Scientist: The starting design is an antibody Fv against a bacterial HTH arsR-type domain-containing protein.

Target: MNLLKINKVLANQTRLDILKWLKNPEKNFPPHQDIKHFDFGVCVNNIRDKSGLSQSTISLYMSTMENVKLVILTRVGKWSYYKRNEETIANYLAEISKQLI

Starting design: VH: EVQLVESGGGLVQPGGSLRLSCAASGFTSYVYSSNWVRQAPGKGLEWVGEIALEGLTITTHYAESVKGRFTISRDDSKNSLYLQMNSLKTEDTAVYYCAREYYYNVPATGTYVSGFPWGQGTTVTVSS VL: DIVMTQTPLSLSVTPGQPASISCKSSQSVEESMQFSLLNWVLQKPGQSPQRLIYEASNRDSGVPDRFSGSGSGTDFTLKISRVEAEDVGVYYCMQYLSKYTFGQGTKLEIK

Modelled complex:
Amino acid sequence: MNLLKINKVLANQTRLDILKWLKNPEKNFPPHQDIKHFDFGVCVNNIRDKSGLSQSTISLYMSTMENVKLVILTRVGKWSYYKRNEETIANYLAEISKQLI
Amino acid sequence: EVQLVESGGGLVQPGGSLRLSCAASGFTSYVYSSNWVRQAPGKGLEWVGEIALEGLTITTHYAESVKGRFTISRDDSKNSLYLQMNSLKTEDTAVYYCAREYYYNVPATGTYVSGFPWGQGTTVTVSS
Amino acid sequence: DIVMTQTPLSLSVTPGQPASISCKSSQSVEESMQFSLLNWVLQKPGQSPQRLIYEASNRDSGVPDRFSGSGSGTDFTLKISRVEAEDVGVYYCMQYLSKYTFGQGTKLEIK
């Protein structure tokens, strides 16, 4: 695990907010009649709309987080869905605790 | 394993109608898109139309050659796809395939993989 | 409609030799300037079509690694590094950016 690389990615308030929103997608994104819609995660367009940022900025941010495995991308047809990578987040927190405590 | 079976093909006169069905078995995953694709005798593949989930809505799209004559619908409770064909022409003679894109959970990784099964086809012959 | 043009339309290959099929689209099939929405589909003799490659370069599950897809924008290539007898059939490229359109097909035969 490259701790410094993850720290640099998390040093952005919007990327932190996205991870927070993805923890409870049902509460943070438009209601959907089919709860299975969130099984892939949240469509990048919904993340863009909630953030208020451009498509190119959000695409870059999601790619940046995926490159360090903080999120998992699922391609469904032509759409991108993102969810939290709970294993990476847990391992990151364990490593931070080990090095600082 | 996912399997698709088409039915409802047959011989019909020009101007007639047929309804094709596509039944799916072994599915417990998400369906993104459902398609009808046809192949005239000795010819290549031609897309007929789709019904797909686009964001929060289900939409349909059709090839220009069938627009206004063909209608795609689905019944999720029966895992079935339908093609209503009206005002049939001799150039509609083909084998009709259904093809559906499914996504399966991989429990070991928590990720999804896609499958794109095709049925065996049902033959429609439009002839006087 | 986006027109897909394949070359060659027919290919005769000695077993164990490579094969290459070109597919060109009349306009870009890239989504978000990142994802090429192009499939490669194989129809073996007497069988239904099957998808081999999605998003230009990703092999479907169970597809041998001798199959590889490449390209972006408007120019795409399917390569078979070592043709086997079971690879006989008609190969189609298909775009899915806007409606679906197929190329004309490329018939692969064994010499």

How does it sit?

Colleague: The structures and binding effects are all computed, not measured, and may be mistaken. Numbering is sequential along each chain, with H: and L: marking the binder's heavy and light chains and no prefix for the target.

H:Tyr30 and H:Tyr112 lie against Asp39 and Phe40, while H:Tyr32 covers Val76, Gly77 and Trp79 in a hairpin. H:Tyr103 spans both patches, and H:Leu56 touches His32. L:Phe35 and L:Glu55 meet Arg75, the latter through a salt bridge.

Scientist: How does H:Y103K+L:E31D affect the favourability of binding?

Colleague: It is predicted to be about the same. The lysine keeps the tyrosine's contact with Phe40 and hydrogen bond to the Arg75 backbone, but loses Val76 and Gly77. L:Asp31 forms a salt bridge with Arg75, which the glutamate only grazed. Gains and losses may cancel.

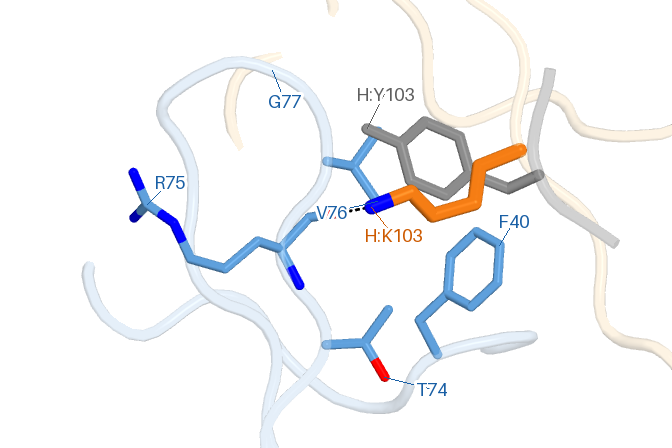
H:Y103K beside target Phe40, Arg75 and Val76, with the old side chain gray, the new one orange and target residues blue. The close-ups each come from a single predicted structure, whose polar contacts are dashed; the text follows the consensus of the predictions, so the two can differ.

Scientist: What is the expected outcome of H:E101Y+H:G110D?

Colleague: Probably diminished binding. H:Glu101 originally brushes Gly77, and the H:Gly110 backbone hydrogen-bonds to Lys83. Larger side chains may fit poorly in this loop, CDR-H3, but the mutant cannot be placed reliably, so the cause is uncertain.

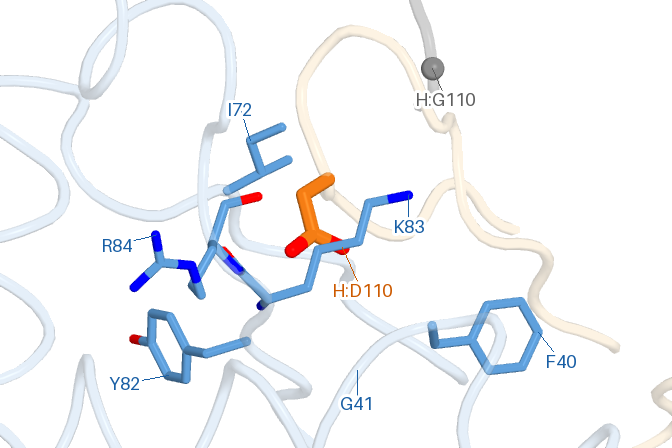
H:G110D laid onto the earlier design's pose, near target Tyr82, Lys83 and Arg84.

Scientist: Does H:N105Y+L:E31D weaken or strengthen the association?

Colleague: Neither, in the prediction. Position H:105 makes no lasting contact as asparagine or tyrosine. L:Asp31 again pairs with Arg75, so that extra salt bridge appears to be worth little.

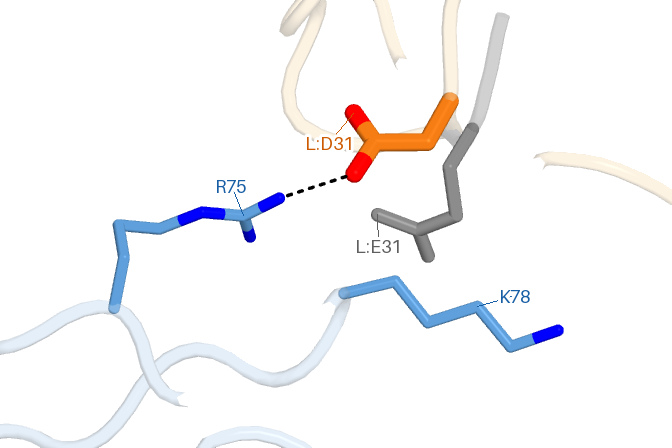
L:E31D with target Arg75 and Lys78.

Scientist: Say what H:G55P does to the interaction.

Colleague: It is predicted to tighten it greatly, and this mutant becomes the current lead. The glycine scarcely reached His32, whereas proline nestles against Cys43, Asn45 and Trp79. Its CDR-H2 neighbours engage His32, H:Leu53 by packing and H:Glu54 and H:Thr57 through backbone hydrogen bonds, though H:Tyr103 loses Arg75. The ring plausibly adds nonpolar contact while restraining a flexible loop.

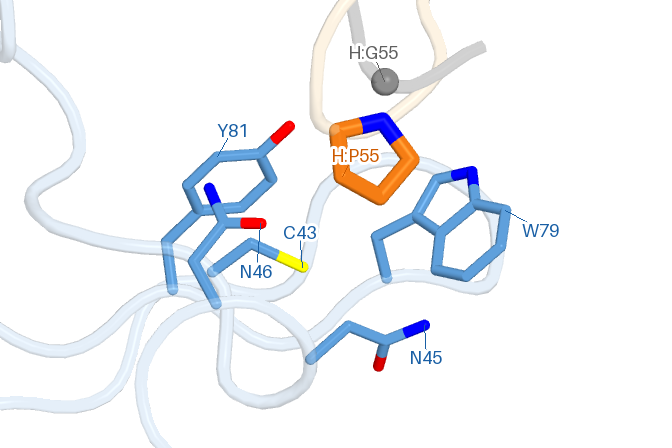
H:G55P with target Cys43, Asn45 and Trp79.

Scientist: How does binding favourability respond to H:E54Q+L:E55Q?

Colleague: The computed favourability drops sharply, and no dependable pose emerges. In the current lead, H:Glu54 rests on Trp79 and L:Glu55 pairs with Arg75. Glutamine keeps the size but removes the charge, suggesting that at least one of these charges matters.

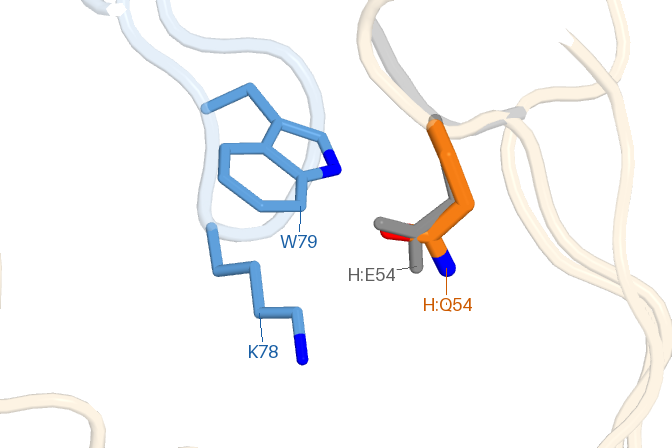
H:E54Q with target Lys78 and Trp79.

Scientist: What should we expect from L:S32M?

Colleague: Probably unchanged binding. The serine skims Gln55 and Ser59, while the longer methionine settles against Val44 and Ser59 on the target's helices. The current lead's salt bridge from L:Glu31 to Arg75 disappears, perhaps offsetting that gain.

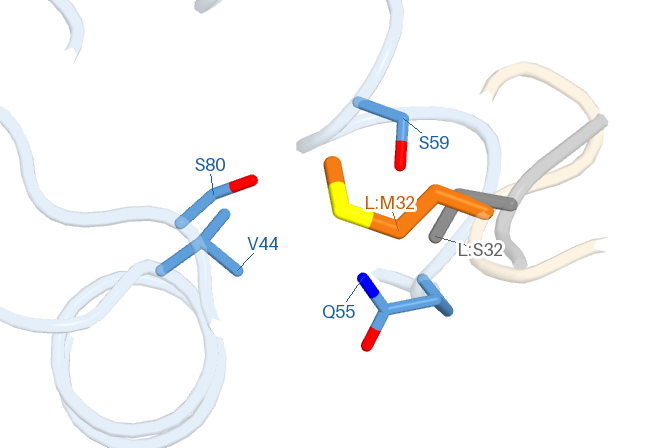
L:S32M with target Val44, Gln55 and Ser59.

Scientist: Is the association stronger or weaker with H:Y32M+L:E55T?

Colleague: Much weaker, by prediction, with no trustworthy pose. Methionine lacks the ring that covered the hairpin and the hydroxyl available for bonding to Trp79, and neutral threonine cannot form the Arg75 salt bridge. Either loss could be responsible.

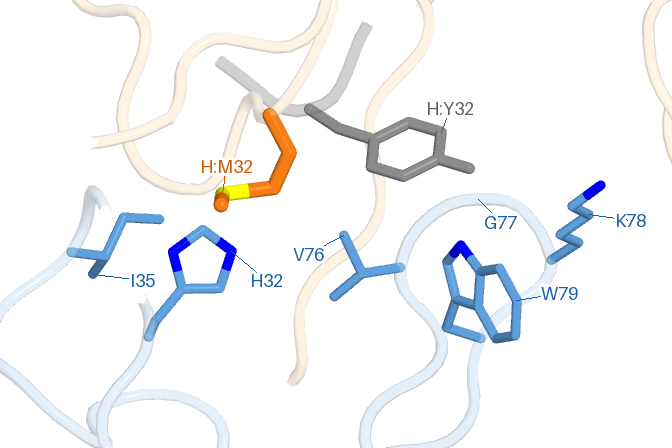
H:Y32M laid onto the earlier design's pose, near target Val76, Gly77 and Trp79.

Scientist: What does H:Y32S+L:F35Q do to the interaction?

Colleague: It loosens the modelled interaction. The small serine keeps Val76 but gives up the tyrosine's contacts with Gly77 and Trp79. Glutamine hardly meets Arg75, where phenylalanine lay against it. Broad aromatic faces seem to suit this hairpin, though the two effects cannot be separated.

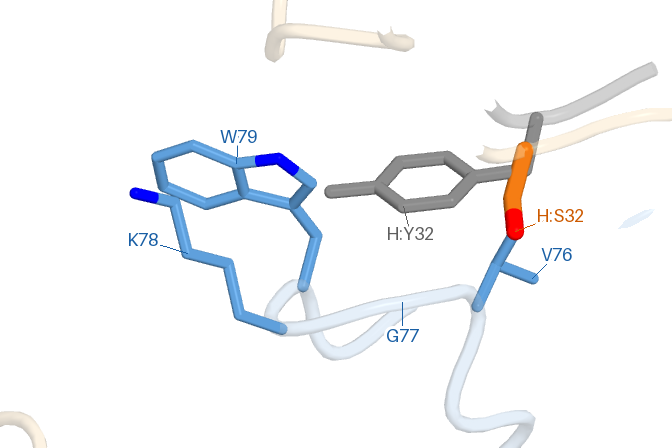
H:Y32S with target Val76, Gly77 and Trp79.

Scientist: How is favourability affected by H:P55G+H:I58T?

Colleague: It is predicted to go down. Glycine makes a backbone hydrogen bond to Tyr81, but the proline's packing goes, along with its neighbours' hold on His32. Threonine, like isoleucine, touches and hydrogen-bonds to Asp34, so the missing proline is the likelier cause.

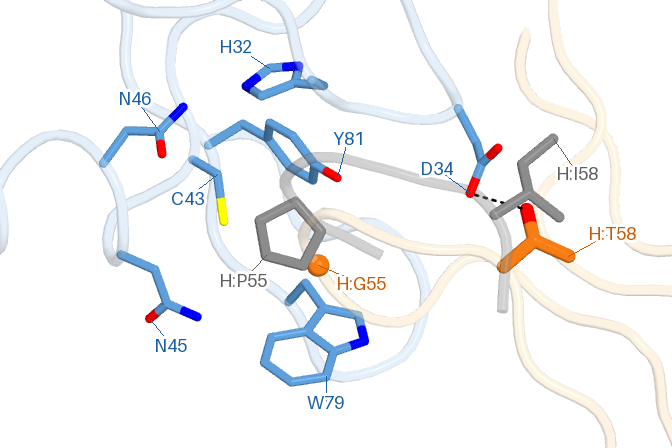
H:P55G+H:I58T with target His32, Asp34, Trp79 and Tyr81.

Scientist: What is the expected result of H:E101S?

Colleague: Probably poorer binding. The glutamate only brushes Gly77, and serine has no stable contact, so direct contacts explain little. However, H:Tyr32 stops packing against Trp79, and H:Leu53 and H:Glu54 release His32. The glutamate may help position nearby loops.

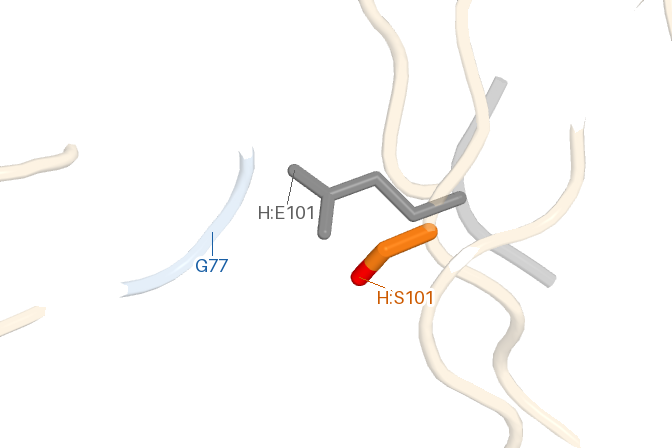
H:E101S with target Gly77.

Scientist: Does H:L53Y+H:P55G weaken or strengthen the association?

Colleague: It weakens it greatly in the prediction. Leucine lay against His32 and Ile35, whereas tyrosine meets Asp34 and bonds through its backbone to Trp79. Glycine again trades the proline's packing for a bond to Tyr81, and neighbouring bonds to His32 vanish. Extra bulk in a slacker loop may disturb the fit.

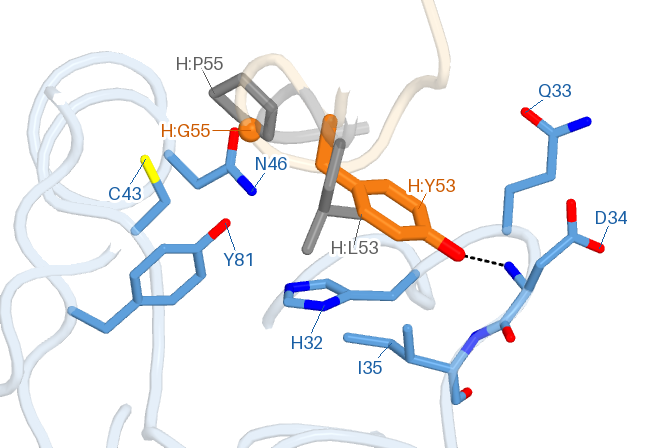
H:L53Y+H:P55G with target His32, Asp34, Ile35 and Tyr81.

Scientist: Tell me what H:Y30A+L:F35N does to the interaction.

Colleague: It is expected to loosen it. Alanine loses the tyrosine's contacts with His37, Asp39 and Phe40, including the hydrogen bond to Asp39. Asparagine still touches Arg75 as phenylalanine did, but the L:Glu31 salt bridge goes. Losing either ring could contribute.

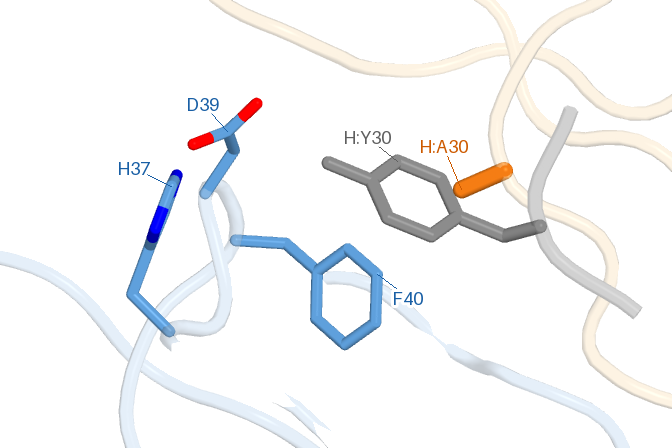
H:Y30A with target His37, Asp39 and Phe40.

Scientist: What happens to favourability with H:Y32K+H:L53D?

Colleague: It falls steeply in the prediction, leaving no reliable pose. The tyrosine covered Val76, Gly77 and Trp79, and the leucine His32 and Ile35. Charged groups probably shed water at too high a cost on these largely nonpolar surfaces.

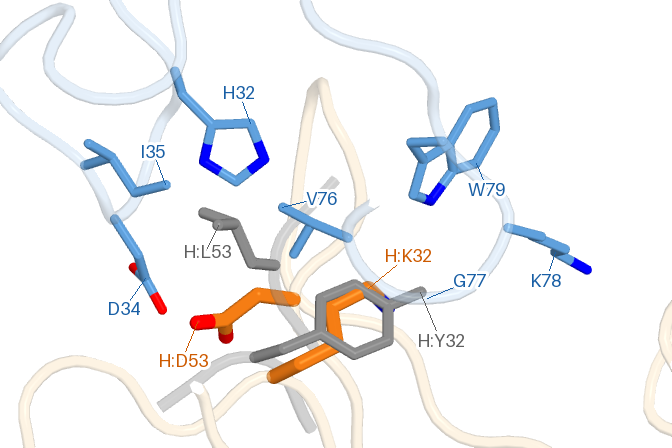
H:Y32K+H:L53D with target His32, Ile35, Val76 and Trp79.

Scientist: What outcome is expected for H:P55G+H:L56K?

Colleague: Probably reduced binding. Glycine keeps only a glancing contact with Trp79. The leucine leaned on Pro30 and made a backbone-to-backbone hydrogen bond with Gln33, but lysine scarcely reaches either. H:Leu53 also leaves His32 and Ile35, suggesting that the loop's whole fit suffers.

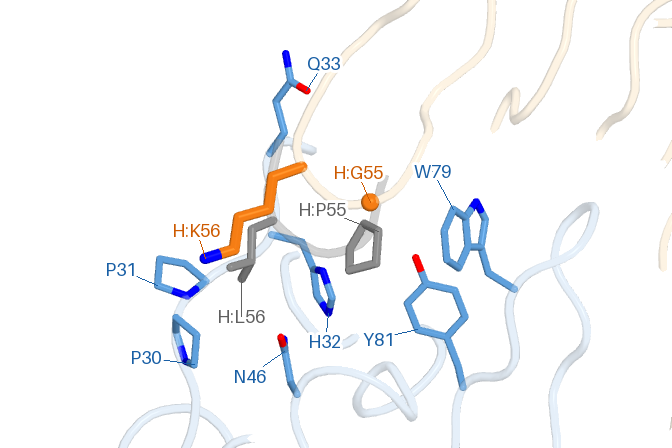
H:P55G+H:L56K with target Pro30, Gln33 and Trp79.

Scientist: Does H:I58T+H:Y103I weaken or strengthen the association?

Colleague: It strengthens the predicted association, and both mutations join H:G55P in the current lead. H:Thr58 hydrogen-bonds to Asp34 and, through its backbone, to Gln33, whereas isoleucine engaged only Asp34. H:Ile103 keeps the tyrosine's packing against Phe40 and Val76 without its bond to Gly77. A small polar residue may suit the first site and a nonpolar one the second, but neither mutation appears alone.

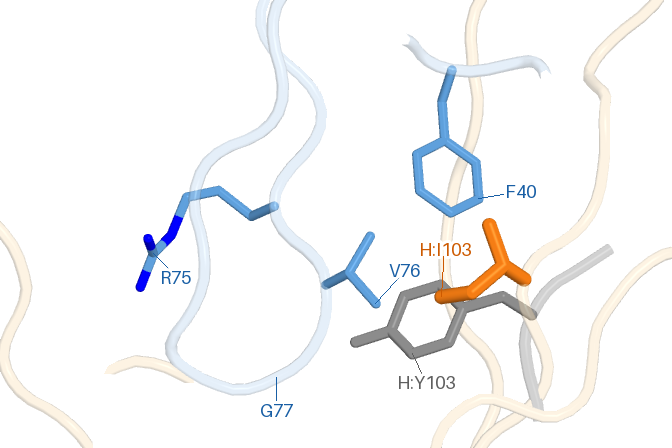
H:Y103I with target Phe40, Val76 and Gly77.

Scientist: Say what H:P55G+H:L56Y does to the interaction.

Colleague: It loosens it, as modelled. Tyrosine preserves the leucine's contacts with Pro30, Asn46 and Gln33, while glycine loses Cys43 and Trp79. That again points toward the proline, although H:Tyr30 also slips off Phe38 and Asp39.

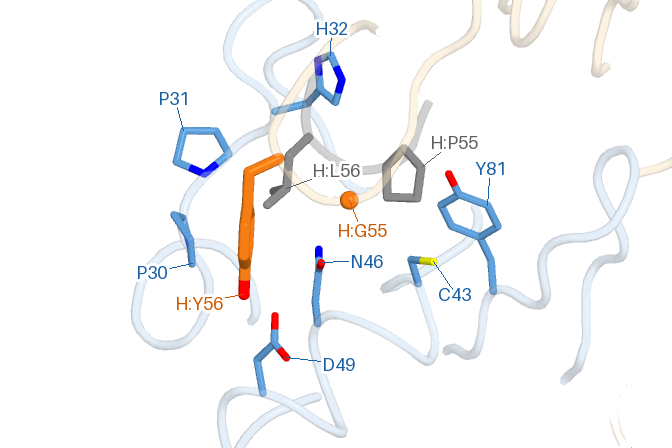
H:P55G+H:L56Y with target Pro30, His32, Cys43 and Asn46.

Scientist: How does L:S32M+L:Q34G affect favourability?

Colleague: It is predicted to rise greatly, making this the current lead. Where serine barely reached the target, methionine lies against Val44 and Gln55 and bonds through its backbone to Ser59. Position L:34 has no lasting contact either way. Elsewhere, H:Leu53 regains His32 and H:Pro55 regains Asn45, while H:Tyr30 leaves Phe38 and Asp39. L:S32M alone changed little in an earlier lead, so glycine may let the loop seat the methionine better, though the heavy chain differs too.

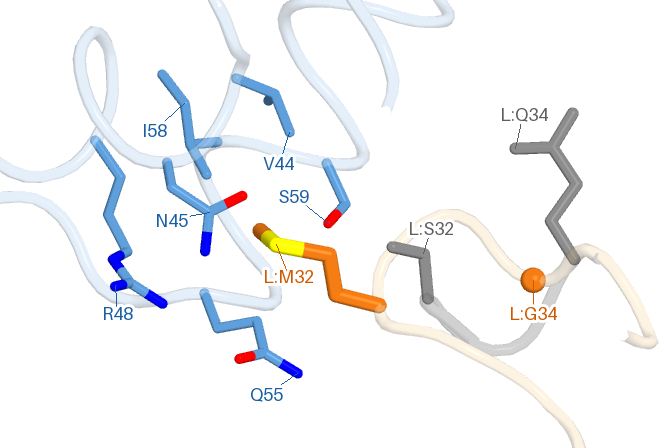
L:S32M+L:Q34G with target Val44, Gln55 and Ser59.

Scientist: Which design ranks best overall?

Colleague: The one carrying H:G55P+H:I58T+H:Y103I+L:S32M+L:Q34G. It is predicted to bind far better than the start, with a confidently modelled interface.

Its sequence: VH: EVQLVESGGGLVQPGGSLRLSCAASGFTSYVYSSNWVRQAPGKGLEWVGEIALEPLTTTTHYAESVKGRFTISRDDSKNSLYLQMNSLKTEDTAVYYCAREYIYNVPATGTYVSGFPWGQGTTVTVSS VL: DIVMTQTPLSLSVTPGQPASISCKSSQSVEEMMGFSLLNWVLQKPGQSPQRLIYEASNRDSGVPDRFSGSGSGTDFTLKISRVEAEDVGVYYCMQYLSKYTFGQGTKLEIK

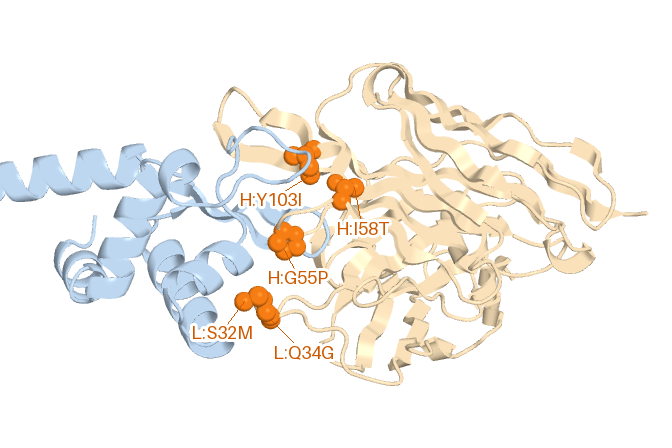
The whole final complex, with the target pale blue, the binder pale orange and side chains that differ from the start as orange spheres.

Scientist: What does this target want from a binder?

Colleague: The predictions favour a firm CDR-H2, with proline at H:55 against Cys43, Asn45 and Trp79. Around it sit leucines at H:53 and H:56, backbone bonds from H:Glu54 and H:Thr57 to His32, and a small hydrogen-bonding residue at H:58 for Asp34.

Along the hairpin they favour aromatics at H:32 and L:35, an acid at L:55 for Arg75, and glutamate at H:101, which now bonds to the Gly77 backbone. H:Tyr30 ends up against Ile35, and H:103 need not be aromatic. Toward the helices, they favour methionine at L:32 together with glycine at L:34.

They argue against glycine at H:55, serine at H:101, charges at H:32 and H:53, neutralising H:Glu54 and L:Glu55, and stripping the rings from H:30, H:32 and L:35. Most of that evidence comes from paired mutations, so it applies most firmly to those combinations.